Designing a nanobody against ZapA

A lone tyrosine stands among the lysines, glutamates and leucines on a helical face of the cell division protein ZapA from Cyclobacteriaceae, offering a nanobody both a ring to lean on and a hydroxyl to hydrogen bond with. All structures here are computed, and the effects on binding are estimates that no experiment has checked.

The target sequence: MDVFEILAELERREEQIEIKLKKILEANLNPFPGERIQKAKLLLKLIYEFKKHIQADEFIQAGMKLRDLEIEGLMILVEKSPSLK

The starting nanobody, numbered sequentially along its chain: EVQLLESGGGEVQPGGSLRLSCAASGFTFSDSKMSWYRQAPGKQREWVSVINAFDITVYAESVKGRFTISRDNAKNTLYLQMSSLRAEDTAVYYCAKKKSKRVLDPNAYWGQGTLVTVKP

Modelled complex:
Amino acid sequence: MDVFEILAELERREEQIEIKLKKILEANLNPFPGERIQKAKLLLKLIYEFKKHIQADEFIQAGMKLRDLEIEGLMILVEKSPSLK
Amino acid sequence: EVQLLESGGGEVQPGGSLRLSCAASGFTFSDSKMSWYRQAPGKQREWVSVINAFDITVYAESVKGRFTISRDNAKNTLYLQMSSLRAEDTAVYYCAKKKSKRVLDPNAYWGQGTLVTVKP
Repeated sequence: MDVFEILAELERREEQIEIKLKKILEANLNPFPGERIQKAKLLLKLIYEFKKHIQADEFIQAGMKLRDLEIEGLMILVEKSPSLK
Repeated sequence: EVQLLESGGGEVQPGGSLRLSCAASGFTFSDSKMSWYRQAPGKQREWVSVINAFDITVYAESVKGRFTISRDNAKNTLYLQMSSLRAEDTAVYYCAKKKSKRVLDPNAYWGQGTLVTVKP
């Protein structure tokens, strides 16, 4: 629920995306995976924008970026418990 | 030792352009997230733009569409191309390297700044 938990999760996801993006670029894949790279960059950009709105105490705008992230397929699961029993 | 040195500031008329540079040393520049900040007289320092190692850029709303951050990893240099300058852009501009990726961590290395004056 709280902004700090959302921020911590997004910073973990940011690191994961950056690691994956670096590996993809270093692998020099053929064919070049342009769509994967652009998607990763879009997600990172949205995360950066979210973080800047949080830093500026602009919580409505931050919420809009979180919605944009969900539209792009990045779901925040901090409220999910391991109730998949 | 991390060192950041800004240059390219000066006086300009409204609507004019300037290009700021930040020479960086003492760290692996190509792996680093780099930022521009500015501080107008009597105001708090404010963030302007950021670029990461993948050339992903984000801008403050007040400068979006007018300023362009870029980097040249071969020269270890960060740039800020400023266009359509306005009186409210008058400030000392600083380049910065954050010490962590945590946005709420205020720790950063700062340059000494370069003054941009847009004449009224």

That tyrosine is the target's Tyr48, and the binder surrounds it with Lys33 from CDR1 and Asn52, Ile56 and Val58 from CDR2. Phe54, also in CDR2, lies against the target's Leu21 and Leu25, while CDR3 reaches its Leu7, Glu11, Glu18, Lys51 and Gln55. Each round alters the best design so far, called the baseline, and is judged against it.

Round 1 makes the change V103A in CDR3, which is predicted to be tolerated. Alanine gives up valine's contact with the target's Leu7 but still touches Lys51 and keeps the backbone hydrogen bonds to Glu11 and Gln55. Those bonds need no particular side chain, which may cushion the loss. The baseline keeps valine.

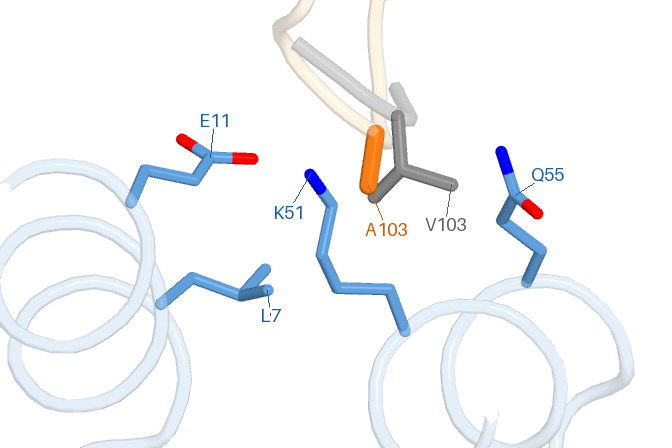
V103A beside the target's Leu7, Glu11, Lys51 and Gln55, with the old side chain gray, the new one orange and target residues blue. These views use one predicted model apiece and draw its polar contacts as dashes; only those that persist from model to model count as bonds in the text.

Round 2, K101R in CDR3, gives a better predicted binder. Lysine forms a salt bridge with the target's Glu18, whereas arginine bridges Glu14 as well and lies along Glu11 and Glu15, preserving the backbone bond to Lys51. Its broad guanidinium group seems well suited to this acidic cluster. Arg101 joins the baseline.

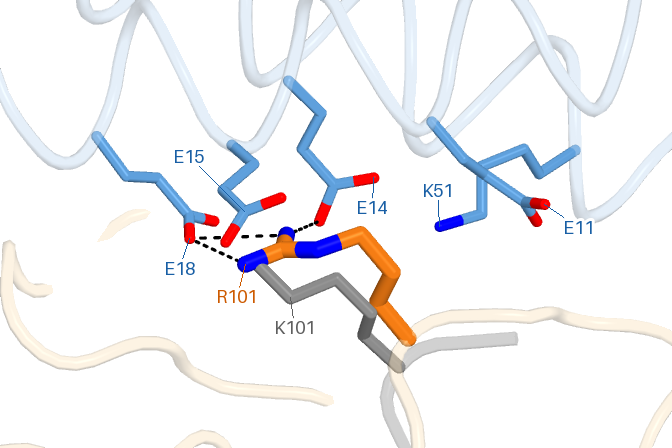
K101R among the target's Glu11, Glu14, Glu15 and Glu18.

In round 3, F54M is predicted to be damaging. Methionine still meets the target's Glu18, Leu21 and Leu25 but loses phenylalanine's contact with Lys22. A flexible chain probably covers this patch less well than a flat ring, and a new salt bridge from the binder's Lys33 to Glu18 does not make up the difference. Phe54 stays.

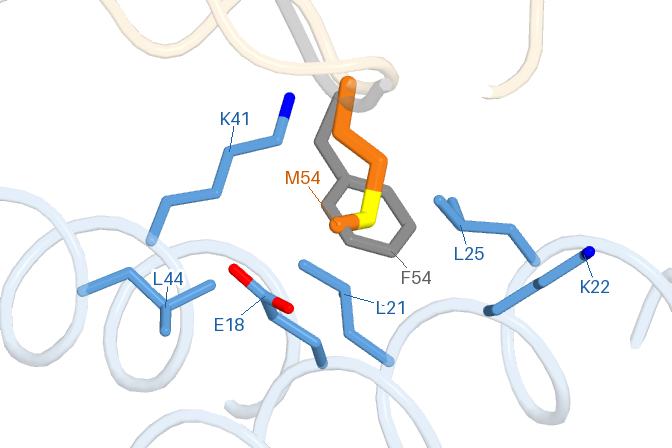
F54M against the target's Glu18, Leu21, Lys22 and Leu25.

Round 4 pairs D31Q in CDR1 with L104Y in CDR3, and the result is a much poorer predicted binder. Neutral glutamine loses aspartate's salt bridge to the target's Lys22, and tyrosine only grazes the target's Phe4 and Leu7, where leucine sits snugly. Either loss could be responsible, and neither change is kept.

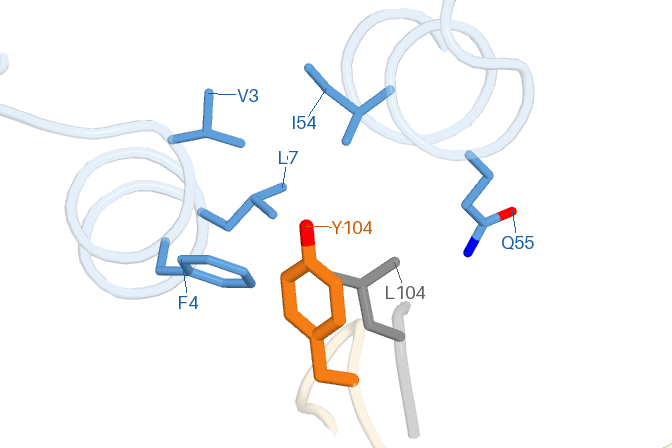
L104Y near the target's Phe4 and Leu7.

Round 5 combines F54Y and I56Y in CDR2, a pair predicted to be severely damaging. In the baseline, Phe54 covers the target's leucine patch and Ile56 nestles among its Lys41, Leu44, Lys45 and Tyr48. The variant cannot be placed reliably, so crowding by the larger side chains is only a guess. The baseline stands.

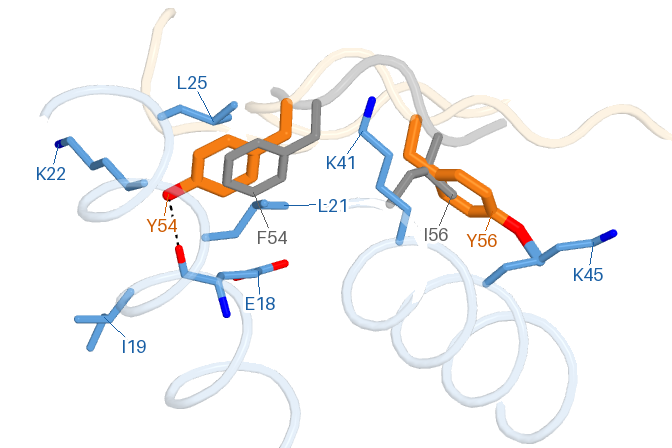
F54Y and I56Y with the target's Leu21, Leu25, Lys41 and Lys45.

N52I, the CDR2 change of round 6, is predicted to be tolerated. Isoleucine loses asparagine's hydrogen bond to the target's Tyr48 but still rests against that residue, which gains contact with the binder's Val50 and loses it with Ile56. The hydrogen bond appears dispensable, though with nothing gained overall the baseline keeps asparagine.

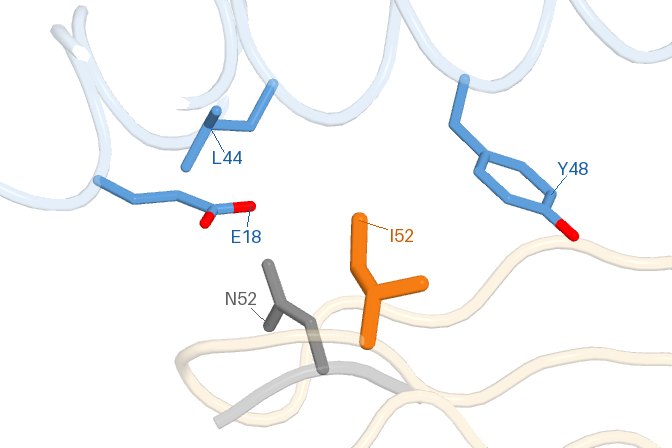
N52I beside the target's Glu18, Leu44 and Tyr48.

Round 7 introduces F54I and L104I, producing a far poorer predicted binder that is set aside. Both put a branch close to the backbone, which might spoil the fit of Phe54 on the target's Leu21 and Leu25, or of Leu104 on its Phe4 and Leu7. No dependable model of the complex emerges to settle the matter.

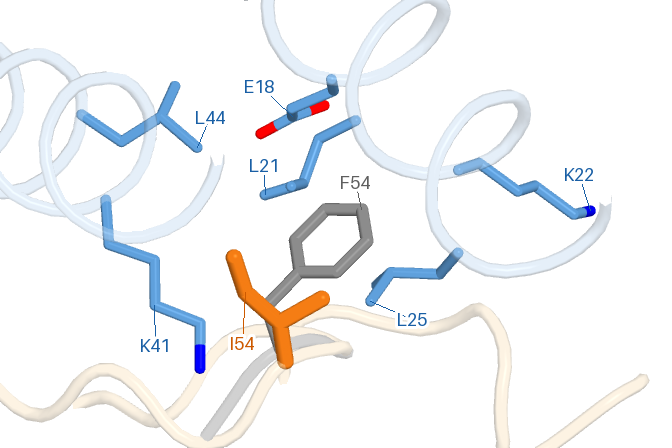
F54I laid onto the earlier design's pose, near the target's Leu21, Lys22 and Leu25.

In round 8, K33H in CDR1 is predicted to be tolerated. Histidine stays against the target's Tyr48 and exchanges lysine's salt bridge with Glu14 for a hydrogen bond to Glu18. It also removes a positive charge from beside the target's Lys51, so loss and relief may cancel. Lys33 remains in the baseline.

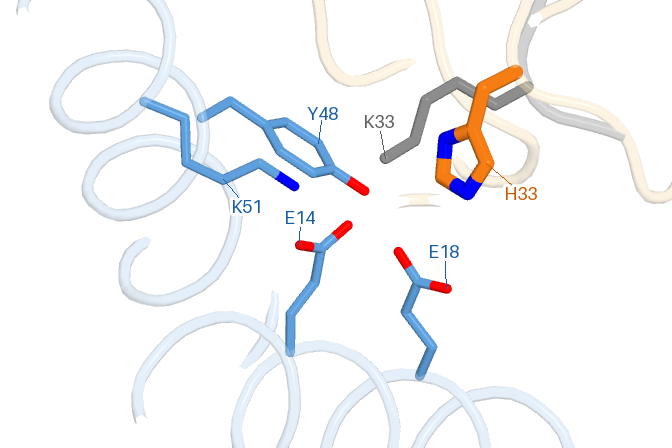
K33H among the target's Glu14, Glu18, Tyr48 and Lys51.

Round 9, V58H with R101H, is predicted to be highly damaging. Valine had rested on the target's Tyr48 and Glu49, and arginine had bridged its Glu14 and Glu18. A short, mostly neutral histidine is unlikely to replace those bridges, but the variant's placement is uncertain and the two effects cannot be separated. Both changes are dropped.

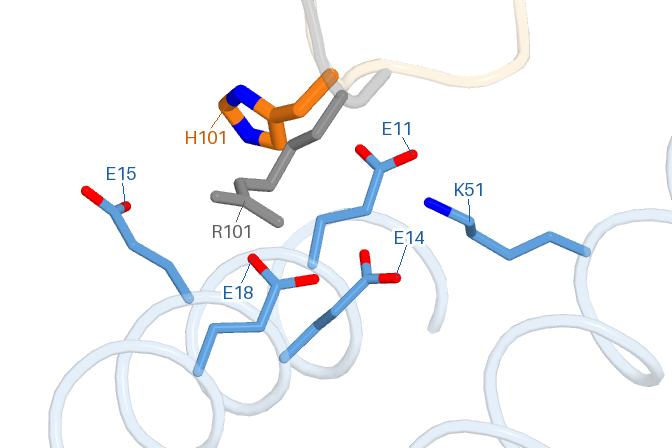
R101H with the target's Glu11, Glu14, Glu15 and Glu18.

With D31K and I56L, round 10 yields a much poorer predicted binder, and the baseline holds. Lysine puts a positive charge where aspartate paired with the target's Lys22, and leucine reshapes the side chain that met its Leu44 and Lys45. Repulsion and misfit are both plausible, although the new contacts cannot be read with confidence.

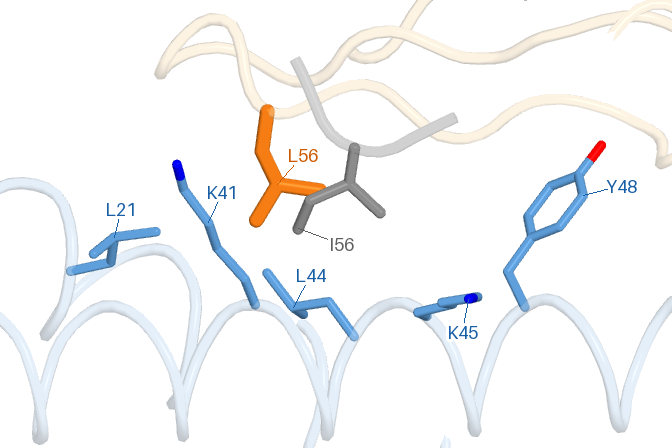
I56L near the target's Lys41, Leu44, Lys45 and Tyr48.

Round 11 brings F54D and I56M, together predicted to be very damaging. Aspartate would replace a ring with a negative charge beside the target's Leu21, Leu25 and Glu18, while methionine would lengthen the side chain facing its Leu44. Without a trustworthy pose these remain inferences. Neither change goes forward.

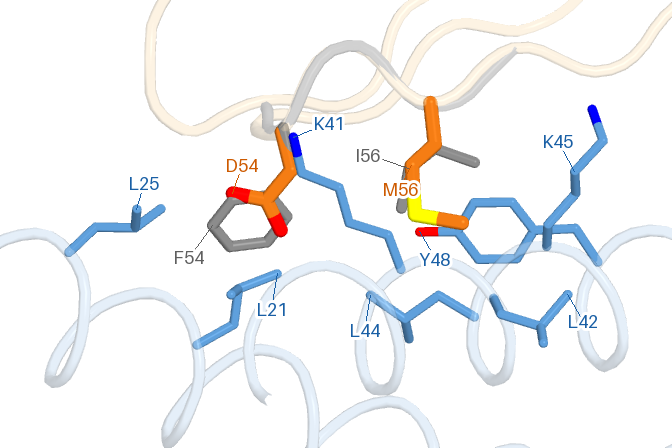
F54D and I56M laid onto the earlier design's pose, by the target's Leu21, Leu25, Leu44 and Tyr48.

Round 12 tests I56W alone and gives a far poorer predicted binder. The space that isoleucine fills among the target's Lys41, Leu44, Lys45 and Tyr48 is probably too small for an indole, though the variant has no well-defined placement to confirm it. The baseline is unchanged.

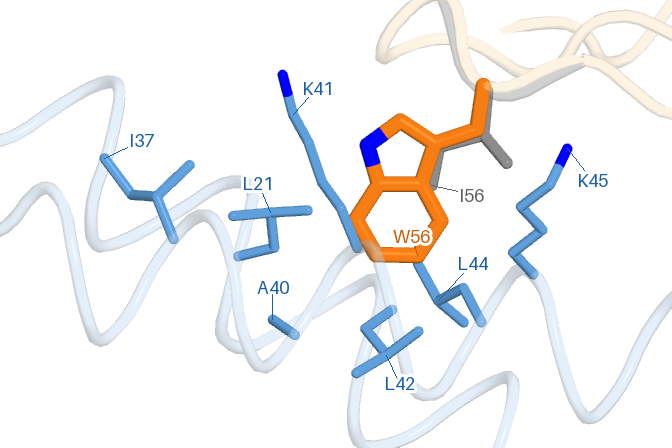
I56W laid onto the earlier design's pose, by the target's Lys41, Leu44 and Lys45.

In round 13, V103Y is predicted to be damaging and is not kept. Tyrosine reaches the target's Ile54 but loses valine's contact with Lys51 and the backbone bond to Gln55, while the binder's Leu104 comes away from the target's Leu7. The ring seems to displace this stretch of CDR3.

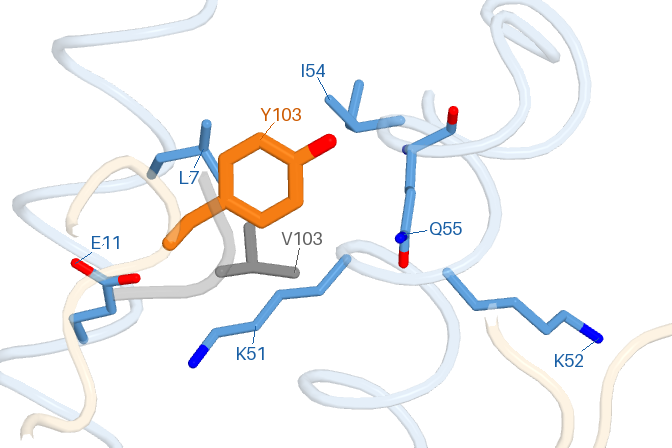
V103Y beside the target's Leu7, Lys51, Ile54 and Gln55.

Round 14 joins D31E to V103I, and the pair is predicted to be advantageous. Glutamate preserves the salt bridge to the target's Lys22. Isoleucine keeps valine's contacts and extends to the target's Tyr48 and Lys52, although the binder's Asn52 and Ile56 let go of Tyr48. The added packing may explain the gain, but this round alone cannot assign credit. Both changes enter the baseline.

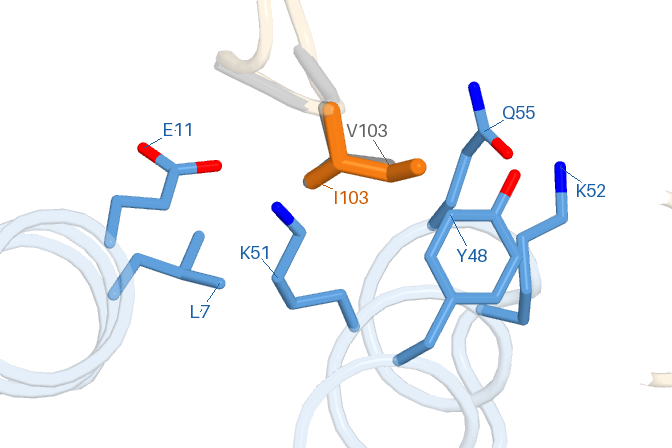
V103I among the target's Leu7, Tyr48, Lys51, Lys52 and Gln55.

Round 15 makes the reversal I103V, which is a much poorer predicted binder. Valine no longer reaches the target's Tyr48 or Lys52, and the backbone bond to Gln55 is lost. Since the binder's Glu31 is still present, isoleucine looks like the source of the previous gain, perhaps by filling the space without disturbing the loop. Ile103 stays.

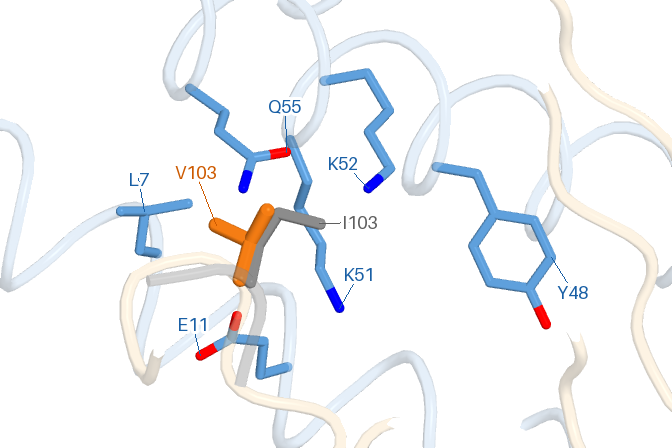
I103V with the target's Tyr48, Lys52 and Gln55.

In round 16, N52D is predicted to be advantageous. Asparagine by now only brushes the target's Leu44, and aspartate sits near the like charge of its Glu18, so the direct contacts do not explain the result. The effect may be indirect, since the binder's Lys33 gains a salt bridge to Glu18 and is no longer close to the target's Lys51. Asp52 is carried forward.

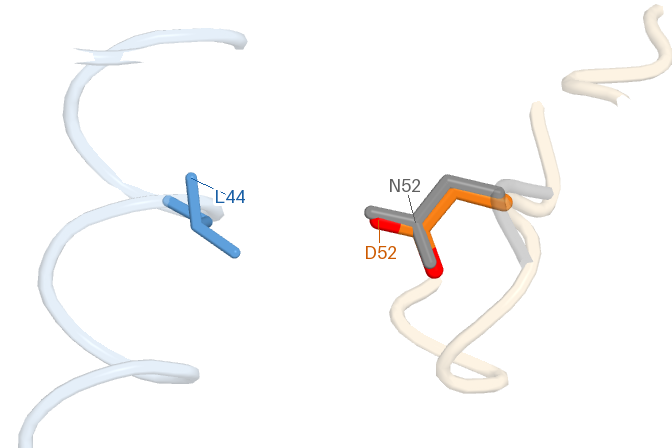
N52D near the target's Leu44.

Round 17 applies E31D and I56V, giving a better predicted binder and a new baseline. Aspartate keeps the salt bridge to the target's Lys22. Valine still touches the target's Lys41 and Lys45 but trades Leu44 for Tyr48, and the binder's Arg101 gains packing against Glu14. Shorter side chains may let the loops settle more closely, though neither change is tested alone.

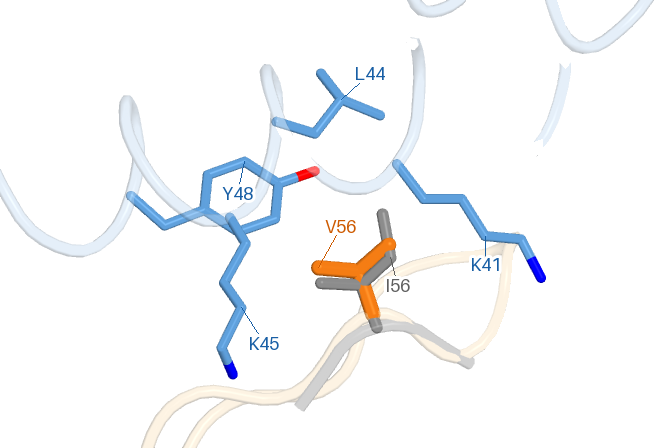
I56V among the target's Lys41, Leu44, Lys45 and Tyr48.

This last baseline is the best design overall and a far better predicted binder than the start, from which it differs by N52D, I56V, K101R and V103I. Its interface is modelled with confidence, and in that model Asp52 hydrogen bonds to the target's Tyr48.

The final sequence: EVQLLESGGGEVQPGGSLRLSCAASGFTFSDSKMSWYRQAPGKQREWVSVIDAFDVTVYAESVKGRFTISRDNAKNTLYLQMSSLRAEDTAVYYCAKKKSRRILDPNAYWGQGTLVTVKP

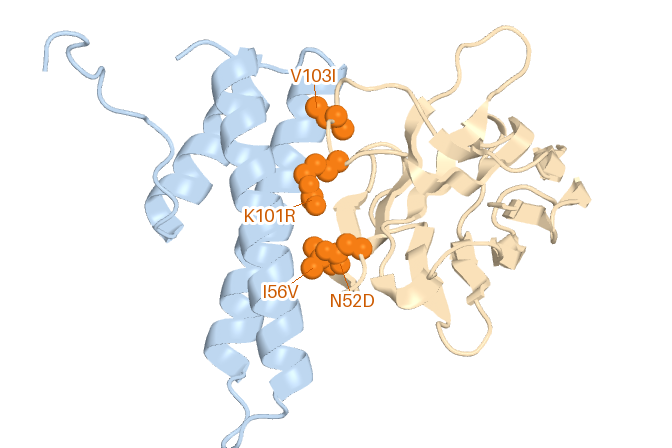
The whole final complex, with the target pale blue, the binder pale orange and side chains that differ from the start as orange spheres.

Against this face of ZapA, the predictions favor matched charges around closely fitted hydrophobic side chains. The binder does best with arginine at 101 facing the target's Glu14 and Glu18, an acidic residue at 31 facing Lys22, and aspartate at 52 near Tyr48, while either lysine or histidine serves at 33. For packing, they favor phenylalanine at 54 over the target's Leu21 and Leu25, isoleucine at 103 between Leu7 and Lys52, and a small branched residue such as valine at 56. The binder's Val58 and Leu104 complete the surface, though neither is varied alone.

The changes to avoid are large rings at binder positions 56 and 103, shortening Ile103 and giving up the phenyl ring at 54. Removing the charges at 31 and 101 also looks unfavorable in the predictions, but that evidence comes only from paired changes.